# Fitting a helical minibinder to a TusA family sulfurtransferase

The site on this target, a TusA family sulfurtransferase from Alphaproteobacteria, posed a mixed chemical problem. A mostly helical patch of nonpolar side chains lay among acidic and basic ones, so a binder had to cover a greasy surface while accommodating charges of both signs.

Target sequence: MHSTTPRQDSTVPDFHLDITDQVCPLTFVRTKLVIERMAPGQVVEVRLKGAEPLENVPRSVKEFGHSVLSLEAEGPSNGPNDIHILLIRKEKA

Starting binder sequence: LMRTLRFIRRLASKYKNKLVKKLADFMVNLILDNPELSADEIAKRISKRASKYMKEAAKKSPKAKREVYDFAMKAQLYIAKNLDEENQ

All structures and binding effects described here were computed, and none was measured. The 88-residue binder faced the site with helices 3 and 4. Every mutation was made in the binder, and each mutant was compared with the parent sequence, meaning the best design up to that point.

## Alanine 72 to tyrosine

Ala72, on binder helix 4, rested against target Pro25. With tyrosine there, computed binding went down sharply, and the mutant was discarded. No reliable complex emerged, possibly because the ring had no room beside the proline.

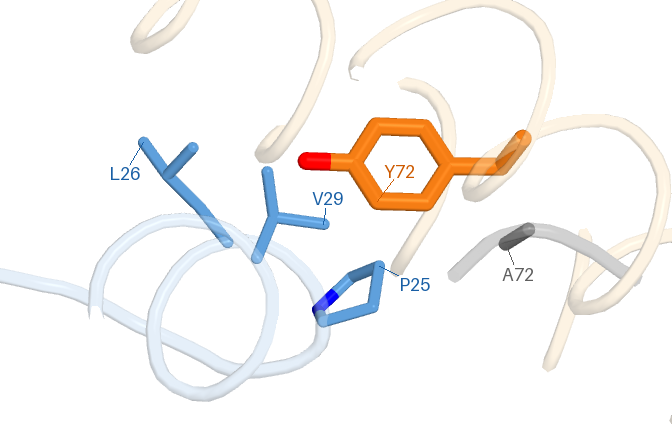
Alanine 72 to tyrosine near target Pro25, Leu26 and Val29, with the old side chain gray, the new one orange and target residues blue. Only one of the repeated predictions is pictured each time, with dashes for its possible hydrogen bonds; a bond that most other predictions lack is treated as absent in the text.

## Serine 47 to alanine

Ser47, on helix 3, touched target Leu26 and hydrogen-bonded to the backbone of Val23, Cys24 and Leu26. Predicted affinity was about the same with alanine, so serine stayed. Alanine kept the Leu26 contact, and binder Gln76 gained one, while binder Arg66 lost its salt bridge to target Glu63. The hydroxyl's bonds may barely have repaid the cost of shedding water.

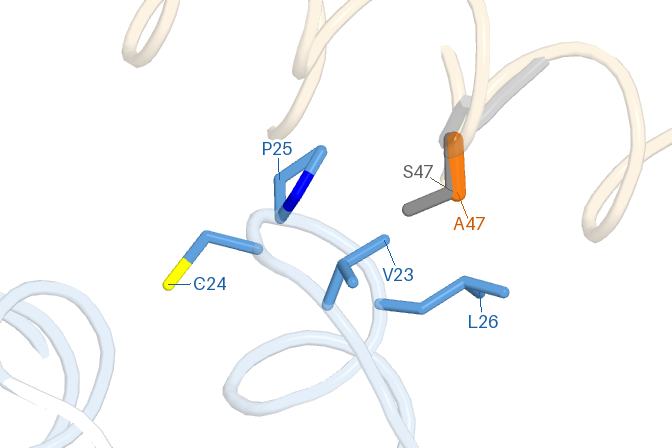
Serine 47 to alanine beside target Val23, Cys24, Pro25 and Leu26.

## Lysine 65 to methionine and tyrosine 69 to leucine

On helix 4, Lys65 formed a salt bridge with target Glu52, while Tyr69 lay against Cys24, Pro25 and Asn56 and hydrogen-bonded to Ser60. The double mutant underperformed badly in silico and was dropped. It had no dependable binding geometry, and the loss of the charge could not be separated from that of the phenol ring.

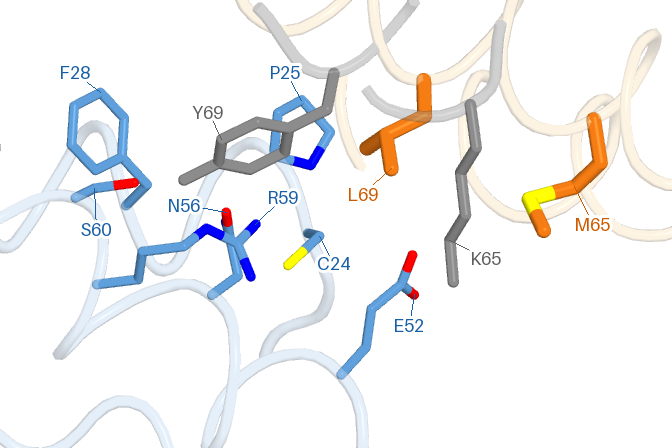
Lysine 65 to methionine and tyrosine 69 to leucine, with target Cys24, Pro25, Glu52, Asn56 and Ser60.

## Glutamine 76 to tryptophan

Gln76, on helix 4, contacted target Val29. Tryptophan was predicted to destabilize the complex greatly and was not kept. It still reached Val29, but binder Leu77 and Lys81 lost target Leu33, and the Arg66 salt bridge disappeared. The bulky indole may have levered the helix away.

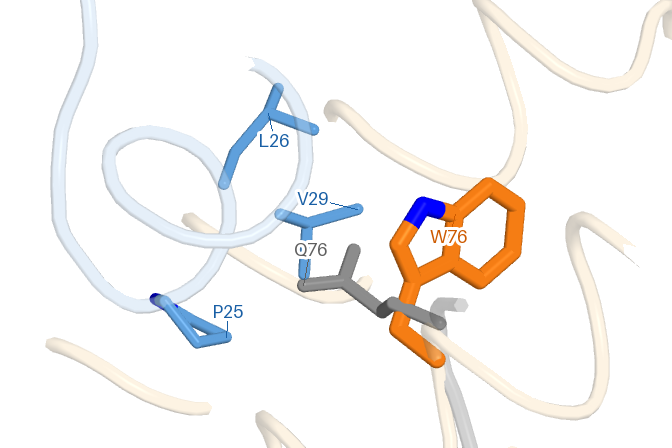
Glutamine 76 to tryptophan near target Pro25, Leu26 and Val29.

## Arginine 66 to methionine

Arg66, on helix 4, paired with target Glu63 and leaned against the like-charged Arg59. Methionine lowered predicted affinity, so arginine remained. The new side chain touched Arg59 but could form no salt bridge, and binder Gln76 and Leu77 lost target Val29 and Leu33, respectively. These losses apparently outweighed any relief from repulsion.

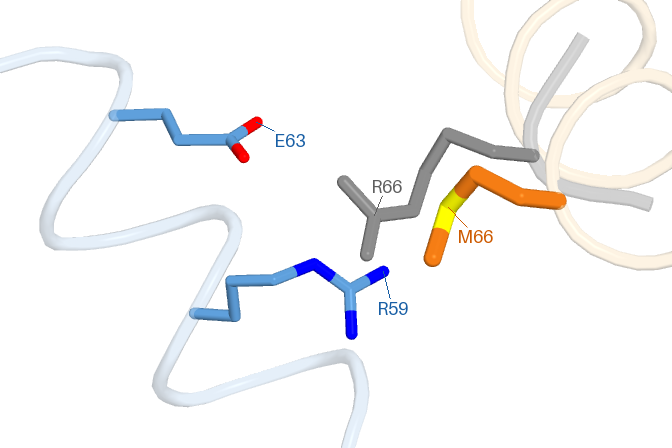
Arginine 66 to methionine beside target Arg59 and Glu63.

## Leucine 77 to glutamine

Leu77, on helix 4, nestled among target Val29, Lys32 and Leu33. The mutant was predicted to bind far worse and was set aside. No trustworthy arrangement was found, plausibly because a polar amide suited this largely nonpolar spot poorly.

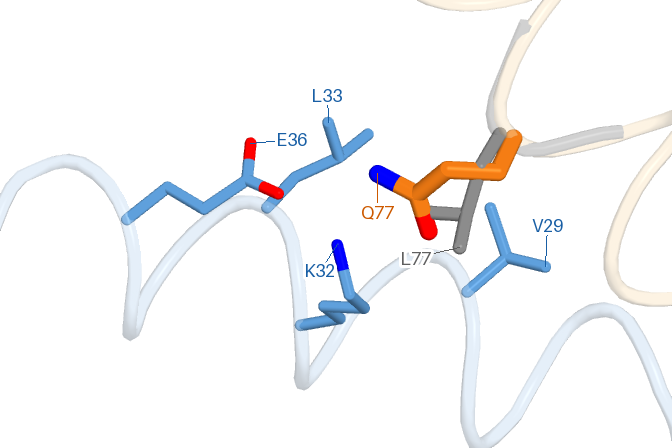
Leucine 77 to glutamine among target Val29, Lys32, Leu33 and Glu36.

## Lysine 44 to glutamate and lysine 74 to tyrosine

Lys44, on helix 3, only grazed target Leu26 and Arg30, and Lys74, on helix 4, had no lasting target contact. Computed binding went up, and this mutant became the parent sequence. Glu44 formed a salt bridge with Arg30, and Tyr74 met target Phe64. Either the complementary charge or the aromatic contact could have helped, but neither was tested alone.

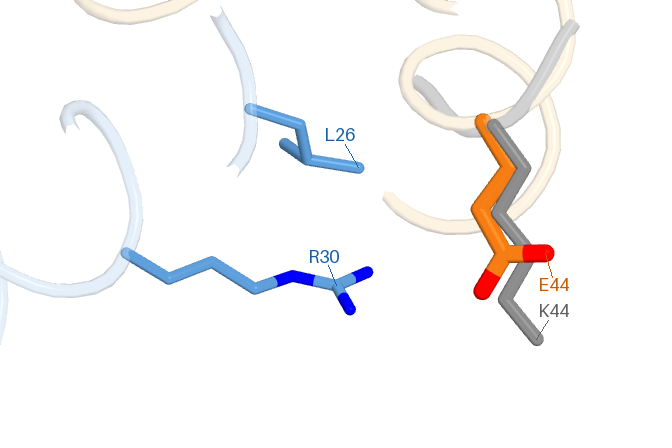
Lysine 44 to glutamate beside target Leu26 and Arg30.

## Tyrosine 69 to asparagine

Tyr69 still covered target Cys24, Pro25 and Asn56 and bonded to Ser60. Predicted affinity was much lower with asparagine, and tyrosine was retained. Asn69 merely brushed Cys24, Pro25, Asn56 and Arg59, and binder Arg66 slipped off Arg59. Asparagine was probably too short to fill the space or reach Ser60.

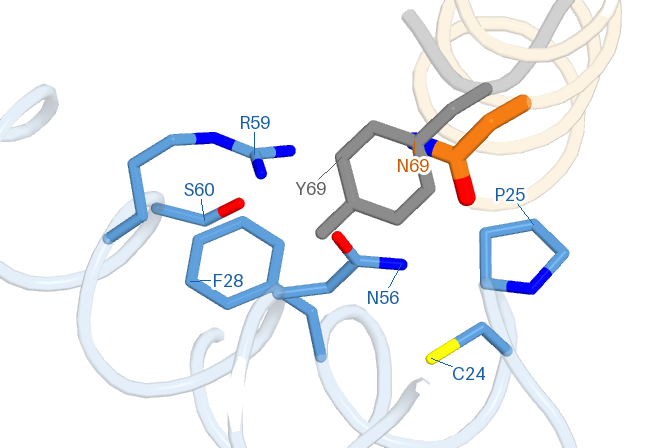
Tyrosine 69 to asparagine near target Cys24, Pro25, Asn56, Arg59 and Ser60.

## Alanine 72 to glycine

The methyl group of Ala72 sat against target Pro25. The glycine mutant outperformed the parent sequence in silico and replaced it. Gly72 hardly touched Pro25, but on helix 3, Ala50 now met Pro25, Ser51 met Val23 and Met54 met Cys24. Although glycine usually weakens a helix, removing the methyl seemingly let the binder settle closer, consistent with the tyrosine result here.

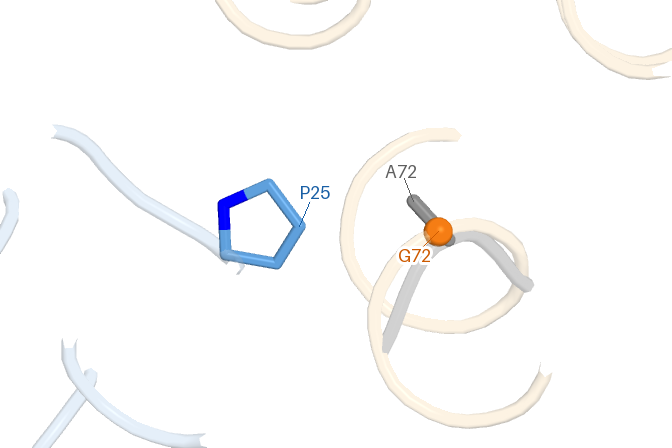
Alanine 72 to glycine beside target Pro25.

## Lysine 18 to proline

Lys18, on helix 2, made no persistent contact with the target. Proline left computed binding essentially unchanged and was not adopted. It made no steady contact either, as expected away from the interface.

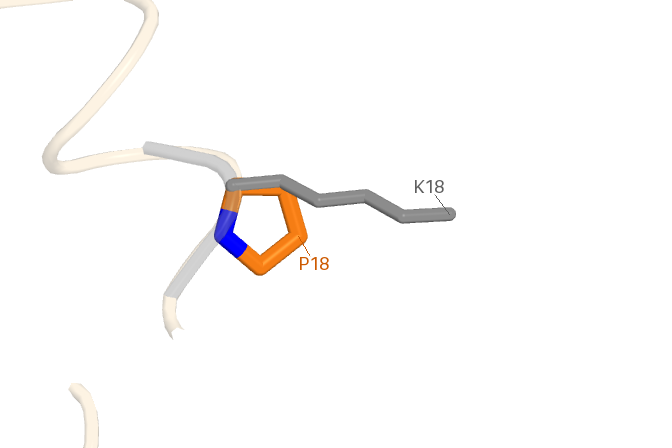
Lysine 18 to proline, with no target residue close enough to be drawn.

## Serine 47 to alanine, with Gly72 present

Ser47 now hydrogen-bonded to the backbone of target Val23 and touched Leu26. The mutant was predicted to bind about as well as the parent sequence, which was retained. Ala47 held Leu26, though binder Ala50 lost target Pro25. The hydroxyl again appeared dispensable.

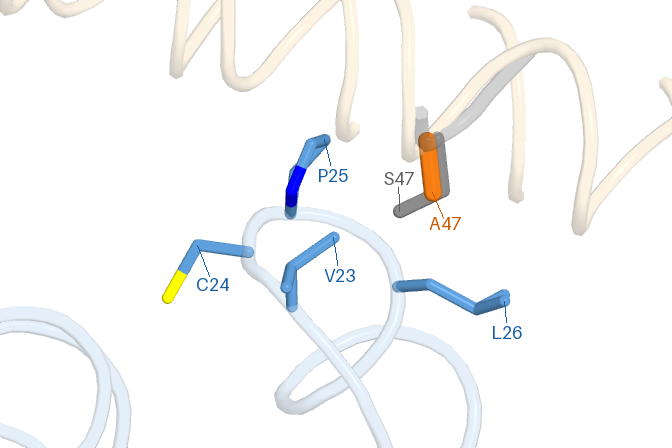
Serine 47 to alanine near target Val23, Cys24, Pro25 and Leu26.

## Methionine 54 to lysine and tyrosine 69 to histidine

Met54 and Tyr69 both touched target Cys24, with Tyr69 also engaging Pro25, Asn56 and Ser60. Computed binding went down steeply, and the pair was rejected. The model offered no credible complex. A charge beside Cys24, a smaller ring at position 69, or both could have been responsible.

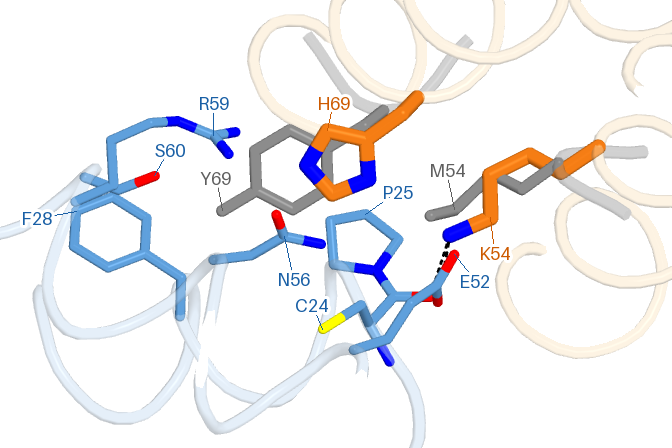
Methionine 54 to lysine and tyrosine 69 to histidine, with target Cys24, Pro25, Asn56 and Ser60.

## Tyrosine 69 to asparagine, with Gly72 present

Tyr69 had kept its contacts with target Cys24, Pro25, Asn56 and Ser60. Asparagine was predicted to destabilize this complex severely, and was discarded. It again only skimmed the surface and missed Ser60, suggesting that the new helix 3 contacts could not stand in for the ring.

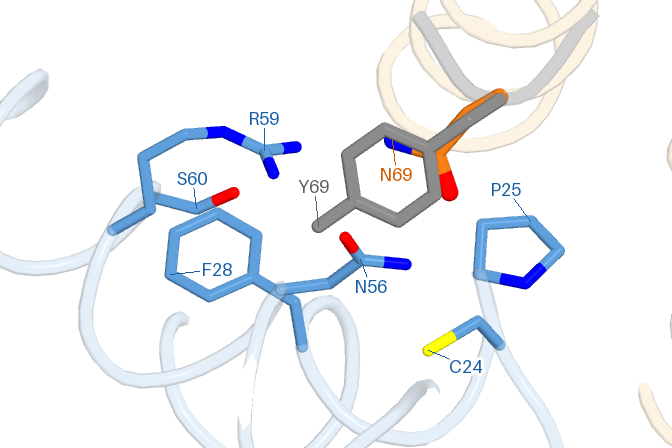
Tyrosine 69 to asparagine among target Cys24, Pro25, Asn56, Arg59 and Ser60.

## Glutamate 41 to glutamine and alanine 80 to leucine

Glu41, on helix 3, had no steady target partner, and Ala80, on helix 4, scarcely reached target Leu33. Predicted affinity was higher, making this mutant the parent sequence. Gln41 remained unengaged, whereas Leu80 fitted against Leu33. Binder Met73 gained target Val29, and Gln76 both touched target Leu26 and hydrogen-bonded to its backbone. Leucine's longer reach was the likelier cause, though it was not isolated.

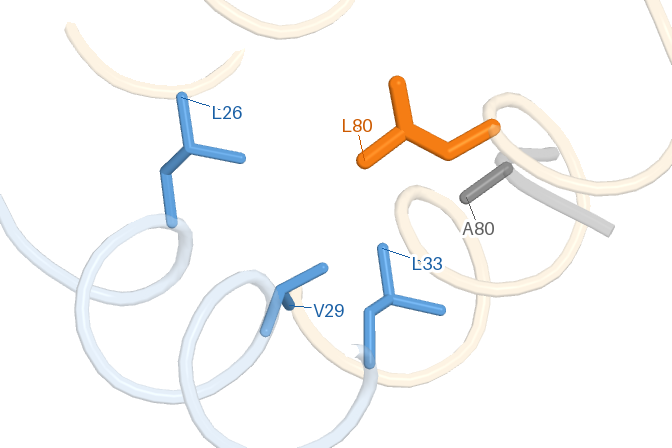
Alanine 80 to leucine near target Leu26, Val29 and Leu33.

## Arginine 66 to aspartate and leucine 77 to tyrosine

Arg66 engaged target Arg59 and Glu63, while Leu77 contacted Val29, Lys32 and Leu33. This mutant underperformed in silico and was not carried forward. Tyr77 kept leucine's partners and added a hydrogen bond to target Glu36, but Asp66 barely reached Arg59, and binder Gln76 lost Val29. Giving up the Glu63 salt bridge may have contributed, as with methionine, but so may tyrosine's bulk.

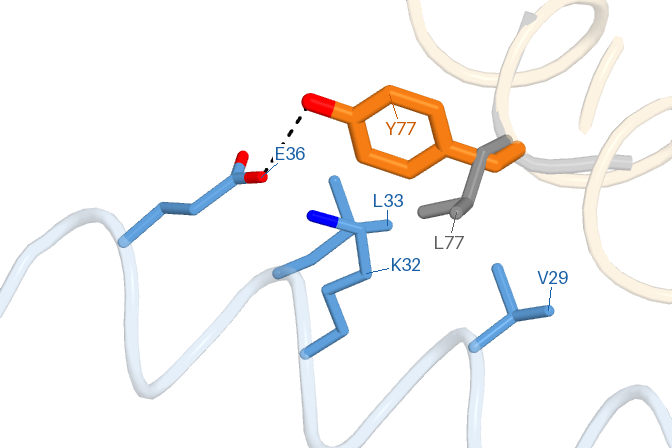
Leucine 77 to tyrosine among target Val29, Lys32, Leu33 and Glu36.

## Alanine 50 to isoleucine and leucine 77 to valine

Ala50 touched target Pro25, and Leu77 spanned Val29, Lys32 and Leu33. The mutant was predicted to bind much worse, so the parent sequence stood. Ile50 still met Pro25, as binder Met73 now did, but Val77 reached only Val29. Binder Ala43 lost target Leu26, and Ser47 lost its bonds to the target backbone. Isoleucine may have displaced helix 3, valine may have been too short, or both.

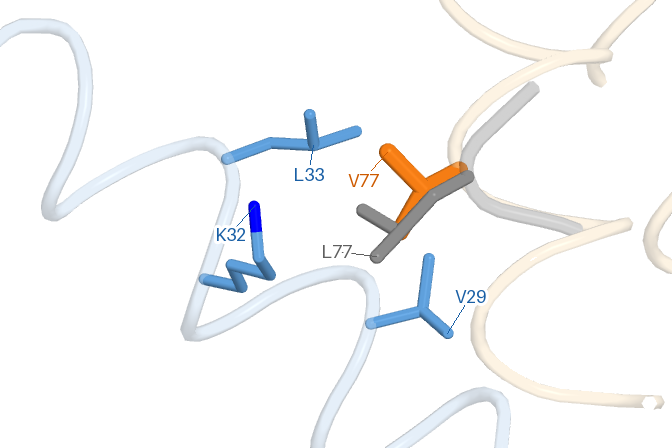
Leucine 77 to valine beside target Val29, Lys32 and Leu33.

## The resulting design and what the target wanted

The best design carried Gln41, Glu44, Gly72, Tyr74 and Leu80. It was predicted to bind far better than the starting binder, with a confidently modelled interface.

Final binder sequence: LMRTLRFIRRLASKYKNKLVKKLADFMVNLILDNPELSADQIAERISKRASKYMKEAAKKSPKAKREVYDFGMYAQLYILKNLDEENQ

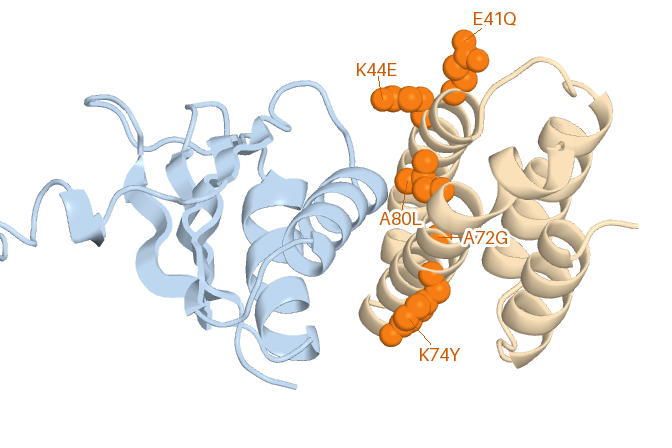
The whole final complex, with the target pale blue, the binder pale orange and side chains that differ from the start as orange spheres.

The predictions favored an interface carried by helix 4. Binder position 69 preferred tyrosine, whose ring covered target Cys24 and Pro25 while its hydroxyl reached Ser60. Position 77 preferred a leucine-sized hydrophobe against Val29 and Leu33, and glycine at 72 apparently let helix 3 close on the target's Val23 to Pro25 stretch. Binder Met73, Tyr74 and Leu80 extended the nonpolar cover over target Phe28, Phe64 and Leu33, although none was tested individually.

Around this core, the favored design matched charges: binder Asp40 and Glu44 with target Arg30, and binder Lys65, Arg66 and Lys81 with target Glu52, Glu63 and Glu36, respectively. Only Arg66 was probed alone, and it outperformed methionine. Binder positions 18 and 47 tolerated the changes tried. The predictions argued against large aromatics at 72 or 76, a smaller side chain at 69 and a polar amide at 77.